The target is basic blue protein: MAQGSGSASQAKFWVALLFCFLVFWENVDAATYTVGGSNGWTFNMATWPRGKRFRAGDTLFFKYDATIHNVVAVNRGGYRSCITPAGAKVYKSGKDEVKLGKGMNYFICNIAGHCESGMKIAINAV

The starting antibody Fv, with each chain numbered sequentially and its residues prefixed H: (heavy) or L: (light), is: VH: QVQLVQSGAEVKKPGASVKVSCKASGYTFTYPFMNWMRQAPGQGLEWMGWIVTNNGFTKYADKFQGRVTFTLDTSISTAYMELSRLRSDDTAVYYCARGGKGGIHLAYWGQGTLVTVSS VL: DVVMTQSPLSLPVTLGQPASISCRSSQSLLNTNGNNLLHWYLQKPGQSPQLLIYKASNRYSGVPDRFSGSGSGTDFTLKISRVEAEDVGVYYCMQTVTATLTFGQGTKLEIK

The predicted pose of the binder on its target:
């Protein structure tokens, strides 16, 4: 921090304002979350969202073996019952980026038995 | 070599329980479903359910719900199937089977365990 | 549950001749990833079942090329181009499109 006679106090003021603007700018940027962290999209995912704060416009990155898994955006009923609703969006590339909508977002793997085995997440994006 | 080795034959009375073991050896499985099937004498294969070996989640066929329990001992790479309140029509060969690499279902089968239920 | 219906249930075949087994399902076995999740097994006398064909048409490792699978959706066929004595046993189709696995009734292949 510069200290000196003359405009030193005013320079600190403008540096502080610029810093607040930069911090403010960074706080409005969308975040990207790697689902499951280093383990990727796999079984036992229901607890992965705990302790995270998601916003609309944030991106989930799903990384997985595409020969055995997929990602399906479902409604609440599909999440609870592991049932894919008609017209559901399916991702199956193994490296899928999915933007969160406002409110509840539900994702499952709909390969038989996988959702029932905990390959599912429910995320509230504010 | 990948092997599933099951416990030996059992003779039980009606009303008892039986616990069949299935020990895996040979390499690390990448598809974690261990399935249990049975085959009554002269009959076809019947699926009983599965257990996920890396989290213990289970699915039981409706017919066996409430009588069958699958468990794991991961320290010895062994799965167990326990069937309670046995009756004579539970006489069958019981099989464990597991998927292979790439999610190929039921690629590896145990040798079978004959359970005979008679009074 | 998905009902799996095999025909015929008994299949006597002359050695060296072709054989064909049909499997029909009560719902489509095509999954969201585009795979037909229908598999074929052979249980030789006194043995555990062994995998022959997975995902309708893929031969499993070590399975002779006289075995082939075909079909999609609800109708599937296993063919043996030239039956050998070692092919005797009971053939099962099985589906994995649902979390509840189901088998066909079995087709007993015998040499006549």

Every structure here, and every gain, loss or tie, is a computational estimate rather than a measurement.

## Candidate 1: H:p.Phe33His

In CDR-H1, H:Phe33 rests against the target's Phe43, Gly113 and His114. Does histidine here improve predicted recognition?

Result: No, predicted recognition worsens. The variant cannot be placed on the target with confidence. Histidine is smaller and more polar, so it probably makes a poorer partner for the rings and glycine of this patch.

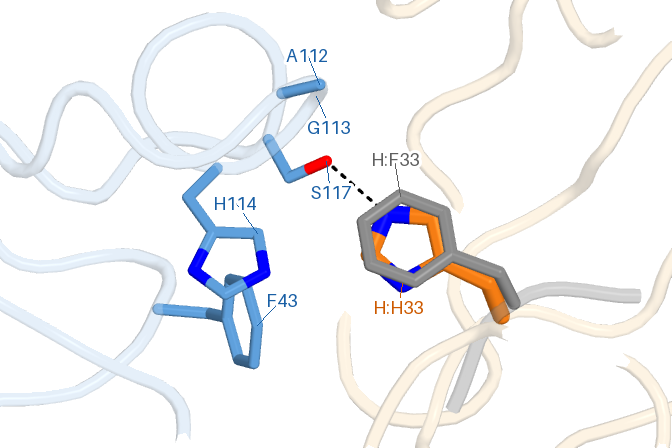
H:p.Phe33His, with the old side chain gray, the new one orange, and target residues including Phe43, Gly113 and His114 blue. These views use one predicted model apiece and draw its polar contacts as dashes; the text follows the consensus of the predictions, so the two can differ.

## Candidate 2: H:p.Gly102Thr

H:Gly102, in CDR-H3, only grazes target Thr67 and Ile68. Is threonine harmful or helpful to the modelled complex?

Result: Neither; the prediction is roughly neutral, and the substitution is not kept. Threonine brushes the same two residues, apparently fitting without adding a useful contact.

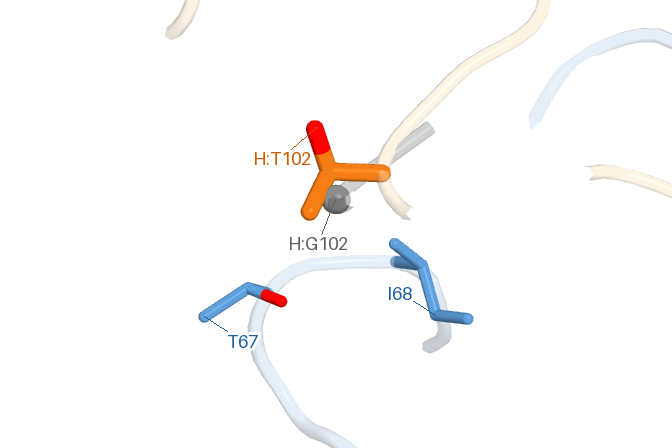
H:p.Gly102Thr beside target Thr67 and Ile68.

## Candidate 3: L:p.Asn33Tyr

L:Asn33, in CDR-L1, hydrogen-bonds to target Asn70 and the backbone of His69. True or false: the tyrosine variant is predicted to bind less tightly than the running best.

Result: True, predicted binding is far weaker. No reliable pose emerges. A bulky ring probably cannot reproduce the short amide's closely spaced hydrogen bonds.

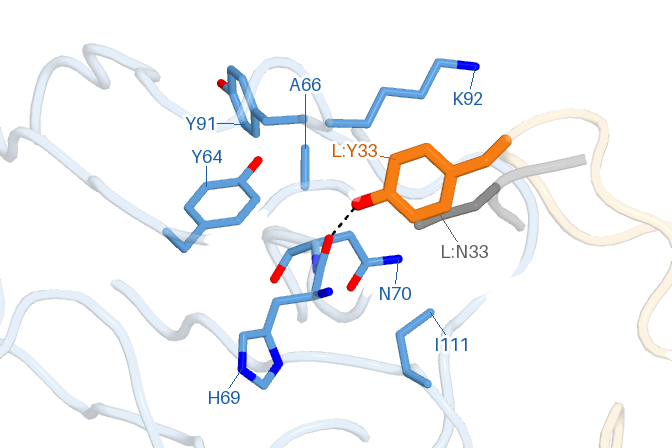
L:p.Asn33Tyr among target Ala66, His69, Asn70 and Ile111.

## Candidate 4: H:p.Gly103Arg

H:Gly103, in CDR-H3, makes glancing contact with target Ile68. Does arginine confer better predicted recognition?

Result: No, recognition is expected to worsen. Arginine also just skims Ile68, so the contacts do not explain the drop. The loop may need glycine's flexibility or small size.

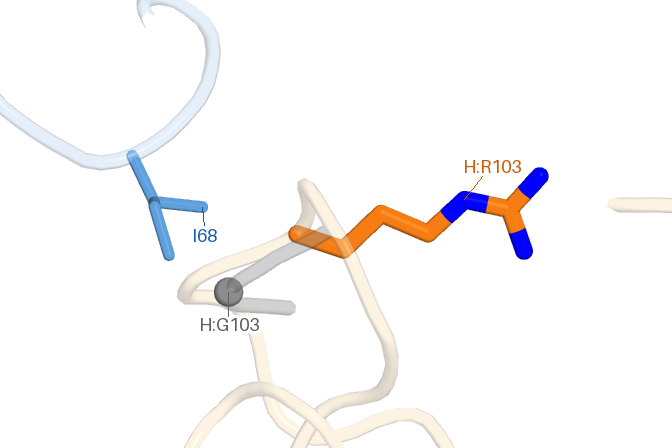
H:p.Gly103Arg next to target Ile68.

## Candidate 5: H:p.Phe33Tyr

This substitution adds a hydroxyl to the H:Phe33 ring, which lies against target Phe43, Gly113 and His114. Does it harm or help the modelled complex?

Result: It is predicted to do severe harm. Without a trustworthy pose, the new contacts are unknown. The hydroxyl may crowd a snug site, or be buried without a bonding partner.

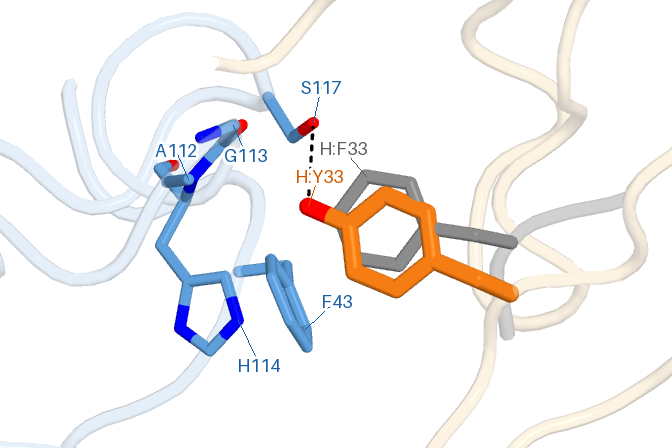
H:p.Phe33Tyr with target Phe43, Gly113 and His114.

## Candidate 6: H:p.Phe57Leu

In CDR-H2, H:Phe57 leans on target Glu116 and Ser117. True or false: leucine here weakens predicted binding relative to the running best.

Result: False; predicted binding is roughly equal, and phenylalanine stays. Leucine keeps the Glu116 contact and loses Ser117, suggesting that a nonpolar side chain can serve here without being aromatic.

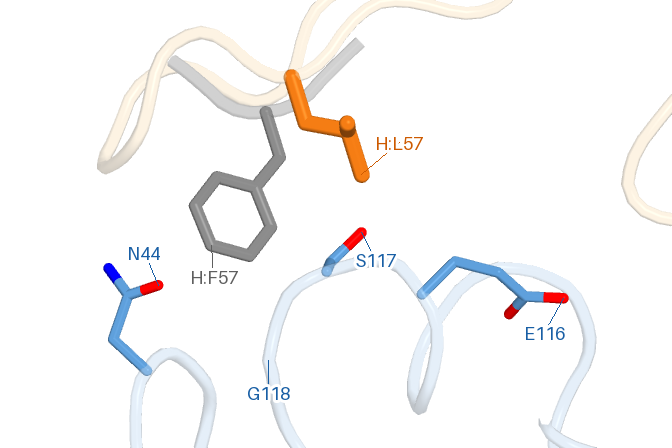
H:p.Phe57Leu near target Glu116 and Ser117.

## Candidate 7: L:p.Asn33Glu

Glutamate replaces the L:Asn33 amide that bonds to target Asn70 and the His69 backbone. Does predicted recognition improve?

Result: No, computed recognition is much worse, and the model finds no convincing pose. Glutamate is longer, charged and unable to donate a side-chain hydrogen bond, any of which could spoil the fit.

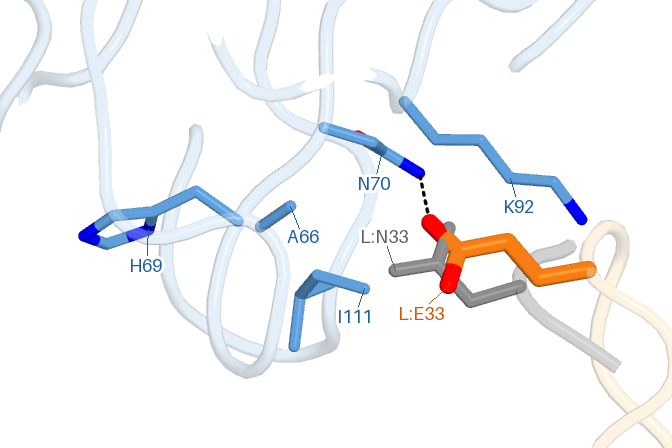
L:p.Asn33Glu amid target Ala66, His69, Asn70 and Lys92.

## Candidate 8: H:p.Val52Ser

H:Val52, in CDR-H2, scarcely reaches target Ser117. Is serine harmful or helpful to the modelled complex?

Result: Helpful, by prediction, and this becomes the running best. H:Ser52 hydrogen-bonds to Ser117. Nearby, H:Asn55 now presses against Ser117, and the H:Asn54 backbone bonds to target Asn44. A small hydroxyl group likely suits this polar spot better than valine's methyls, and may let the loop settle closer.

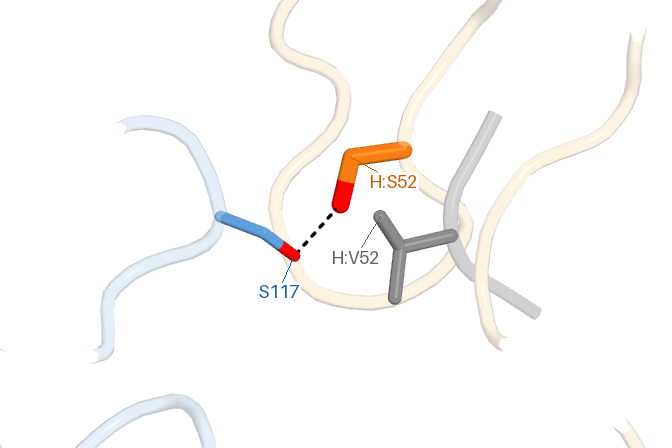
H:p.Val52Ser beside target Ser117.

## Candidate 9: L:p.Thr32Ser

In the running best, L:Thr32 of CDR-L1 sits against target Val90 and bonds through its own backbone to Lys92. True or false: the serine variant is expected to bind less tightly.

Result: False; expected binding is about the same, so threonine remains. Serine keeps the Val90 contact and bonds to target Asn110 instead of Lys92, while H:Asn54 loses its backbone bond to Asn44. Threonine's methyl seems dispensable.

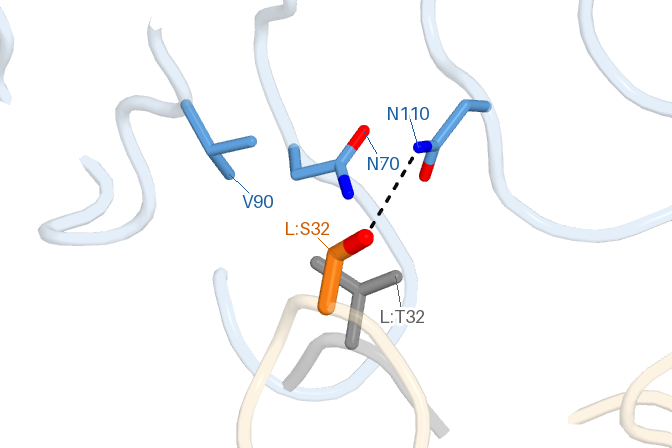
L:p.Thr32Ser with target Asn70, Val90 and Asn110.

## Candidate 10: H:p.Asn55Tyr

H:Asn55, in CDR-H2, bonds to the target's Glu116 backbone and touches Ser117. Does tyrosine improve predicted recognition?

Result: No, predicted recognition declines. Tyrosine lies against target Phe43 and Asn44 instead. H:Trp50 and H:Phe57 gain packing, but H:Ser52, H:Asn54 and L:Thr32 each lose a hydrogen bond. The large ring seems to shift the interface at the expense of its polar contacts.

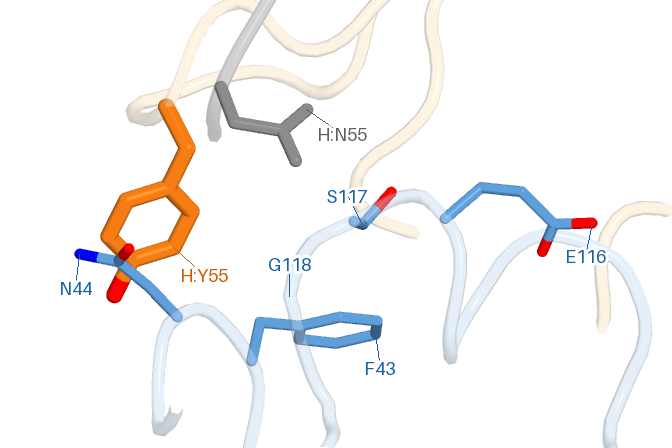
H:p.Asn55Tyr among target Phe43, Asn44, Glu116 and Ser117.

## Candidate 11: H:p.Asn54Ser, H:p.Phe57Leu and L:p.Asn33Ile

In CDR-H2, H:Asn54 touches target Phe43 and bonds to Asn44 and Ser117, while H:Phe57 rests on Glu116. L:Asn33 bonds to target Asn70 and the backbones of Ala66 and His69. Are these substitutions together harmful or helpful?

Result: Very harmful, the model predicts. H:Ser54 keeps only its backbone bond to Asn44, H:Leu57 still meets Glu116, and L:Ile33 trades hydrogen bonds for packing against target Asn70 and Ile111. H:Trp50 and L:Thr32 also lose contacts. Earlier candidates make the loss of L:Asn33 a plausible cause, but this combination cannot isolate it.

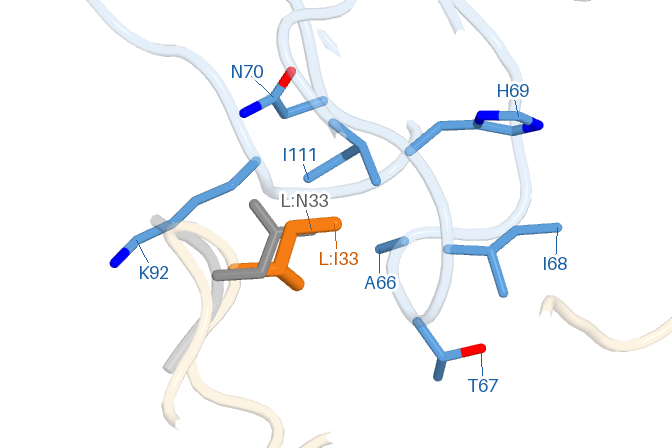
L:p.Asn33Ile with target Ala66, His69, Asn70 and Ile111.

## Candidate 12: H:p.Phe33Leu

H:Phe33 now nestles against target Phe43, Gly113, His114 and Ser117. True or false: the leucine variant is predicted to bind less tightly than the running best.

Result: True, predicted binding weakens. Leucine merely brushes target Ala112, Gly113 and Ser117. Being nonpolar appears insufficient without the reach and flat face of a phenyl ring.

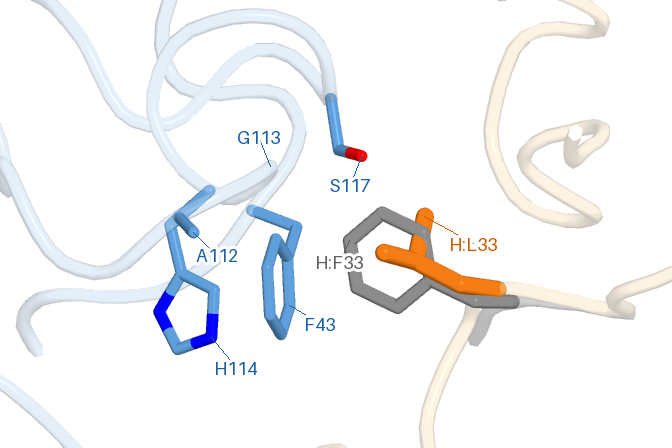
H:p.Phe33Leu near target Phe43, Gly113, His114 and Ser117.

## Candidate 13: H:p.Ser52Phe, H:p.Gly103Asn and L:p.Thr32Arg

H:Ser52 bonds to target Ser117, H:Gly103 grazes Ile68, and L:Thr32 contacts Val90 and Lys92. Does enlarging all three improve predicted recognition?

Result: No, predicted recognition falls sharply, leaving no dependable pose. Phenylalanine cannot make serine's side-chain hydrogen bond, and the added bulk may crowd the interface, but no single substitution can be blamed.

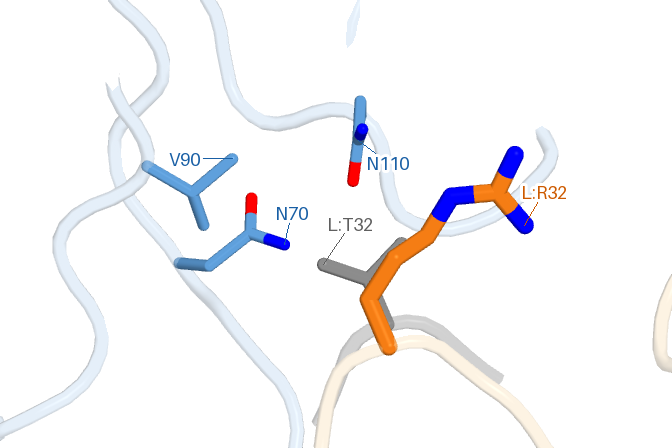
L:p.Thr32Arg, laid onto the earlier design's pose, with target Asn70, Val90 and Asn110.

## Candidate 14: L:p.Ala99Arg

L:Ala99, in CDR-L3, makes only faint contact with target Ala112 and Gly113. Does arginine harm or help the modelled complex?

Result: It is predicted to help, and joins H:Ser52 in the running best. Arginine lies along target Ala112 and Glu116, forming a salt bridge with the latter, while L:Thr32 gains packing against Asn110. Either closer contact or charge pairing could contribute.

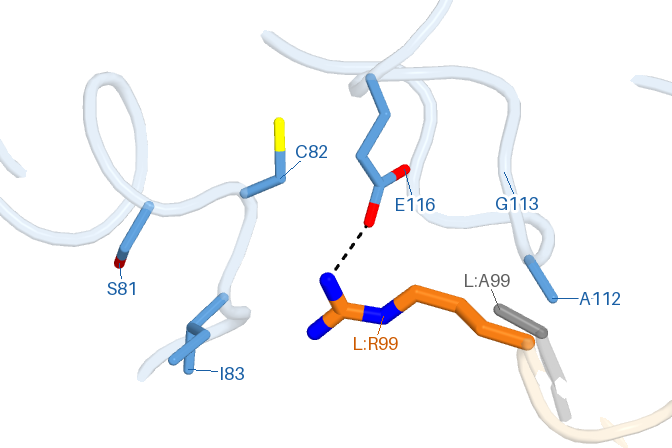
L:p.Ala99Arg beside target Ala112, Gly113 and Glu116.

## Candidate 15: H:p.Gly102Thr, L:p.Thr32Ser and L:p.Leu37Met

H:Gly102 skims target Thr67 and Ile68. L:Thr32 touches target Val90 and Asn110 and bonds to Lys92 and Asn110, while L:Leu37, also in CDR-L1, has no consistent target contact. True or false: this variant is predicted to bind less tightly than the running best.

Result: False; predicted binding is tighter, and all three substitutions carry forward. L:Ser32 retains the Val90 packing and Asn110 bond, H:Thr102 remains peripheral, and L:Met37 finds no lasting partner on the target. These contacts do not explain the gain. The first two substitutions are neutral alone in earlier backgrounds, but methionine is untested alone, so the credit belongs to the set.

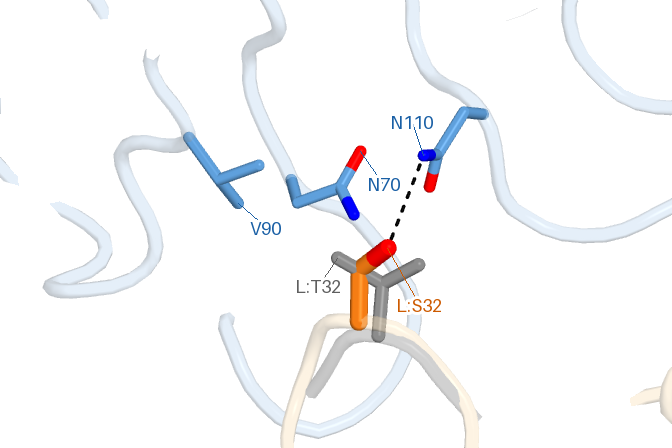
L:p.Thr32Ser near target Asn70, Val90 and Asn110.

## Candidate 16: L:p.Arg99Ser

L:Arg99 forms a salt bridge with target Glu116. Does serine confer improved recognition in the model?

Result: No; predicted recognition is essentially unaffected, and arginine stays. Serine gives up the bridge but tucks against target Ala112, while H:Ser52 gains packing with Ser117. The salt bridge therefore looks replaceable, perhaps because these contacts compensate.

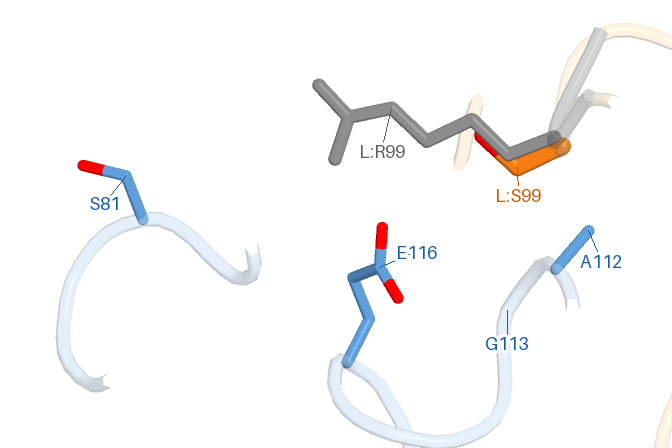
L:p.Arg99Ser with target Ala112, Gly113 and Glu116.

## What the predictions favor

The overall best is candidate 15, predicted to bind far better than the start, with a confidently modelled interface. It carries H:p.Val52Ser, H:p.Gly102Thr, L:p.Thr32Ser, L:p.Leu37Met and L:p.Ala99Arg.

Its sequence is: VH: QVQLVQSGAEVKKPGASVKVSCKASGYTFTYPFMNWMRQAPGQGLEWMGWISTNNGFTKYADKFQGRVTFTLDTSISTAYMELSRLRSDDTAVYYCARGGKTGIHLAYWGQGTLVTVSS VL: DVVMTQSPLSLPVTLGQPASISCRSSQSLLNSNGNNMLHWYLQKPGQSPQLLIYKASNRYSGVPDRFSGSGSGTDFTLKISRVEAEDVGVYYCMQTVTRTLTFGQGTKLEIK

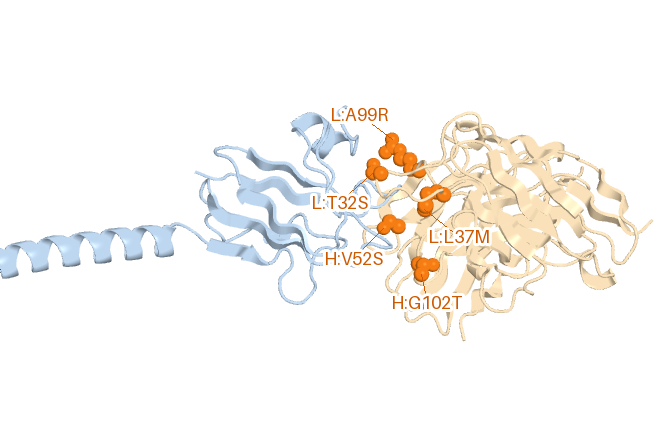
The whole final complex, with the target pale blue, the binder pale orange, and side chains that differ from the start as orange spheres.

The predictions favor two anchors on the target's loops. One is a plain phenyl ring at H:33, set against target Phe43, Gly113, His114 and Ser117; histidine, leucine and especially tyrosine fare worse. The other is asparagine at L:33, bonding to target Asn70 and the Ala66 and His69 backbones; every candidate replacing it fares far worse. H:Tyr31, H:Pro32 and H:Trp50 share the first patch, and L:Lys55 bonds to the target's Thr67 backbone, though none is tested by substitution.

Around target Glu116 and Ser117, the model prefers compact hydrogen-bonding side chains: serine at H:52 and asparagine at H:55. There is more latitude at L:99 (arginine or serine), H:57 (phenylalanine or leucine), L:32 (threonine or serine) and H:102 (glycine or threonine).

Above all, the predictions argue against disturbing either anchor, followed by putting a large ring at H:55 or replacing H:Gly103 with arginine.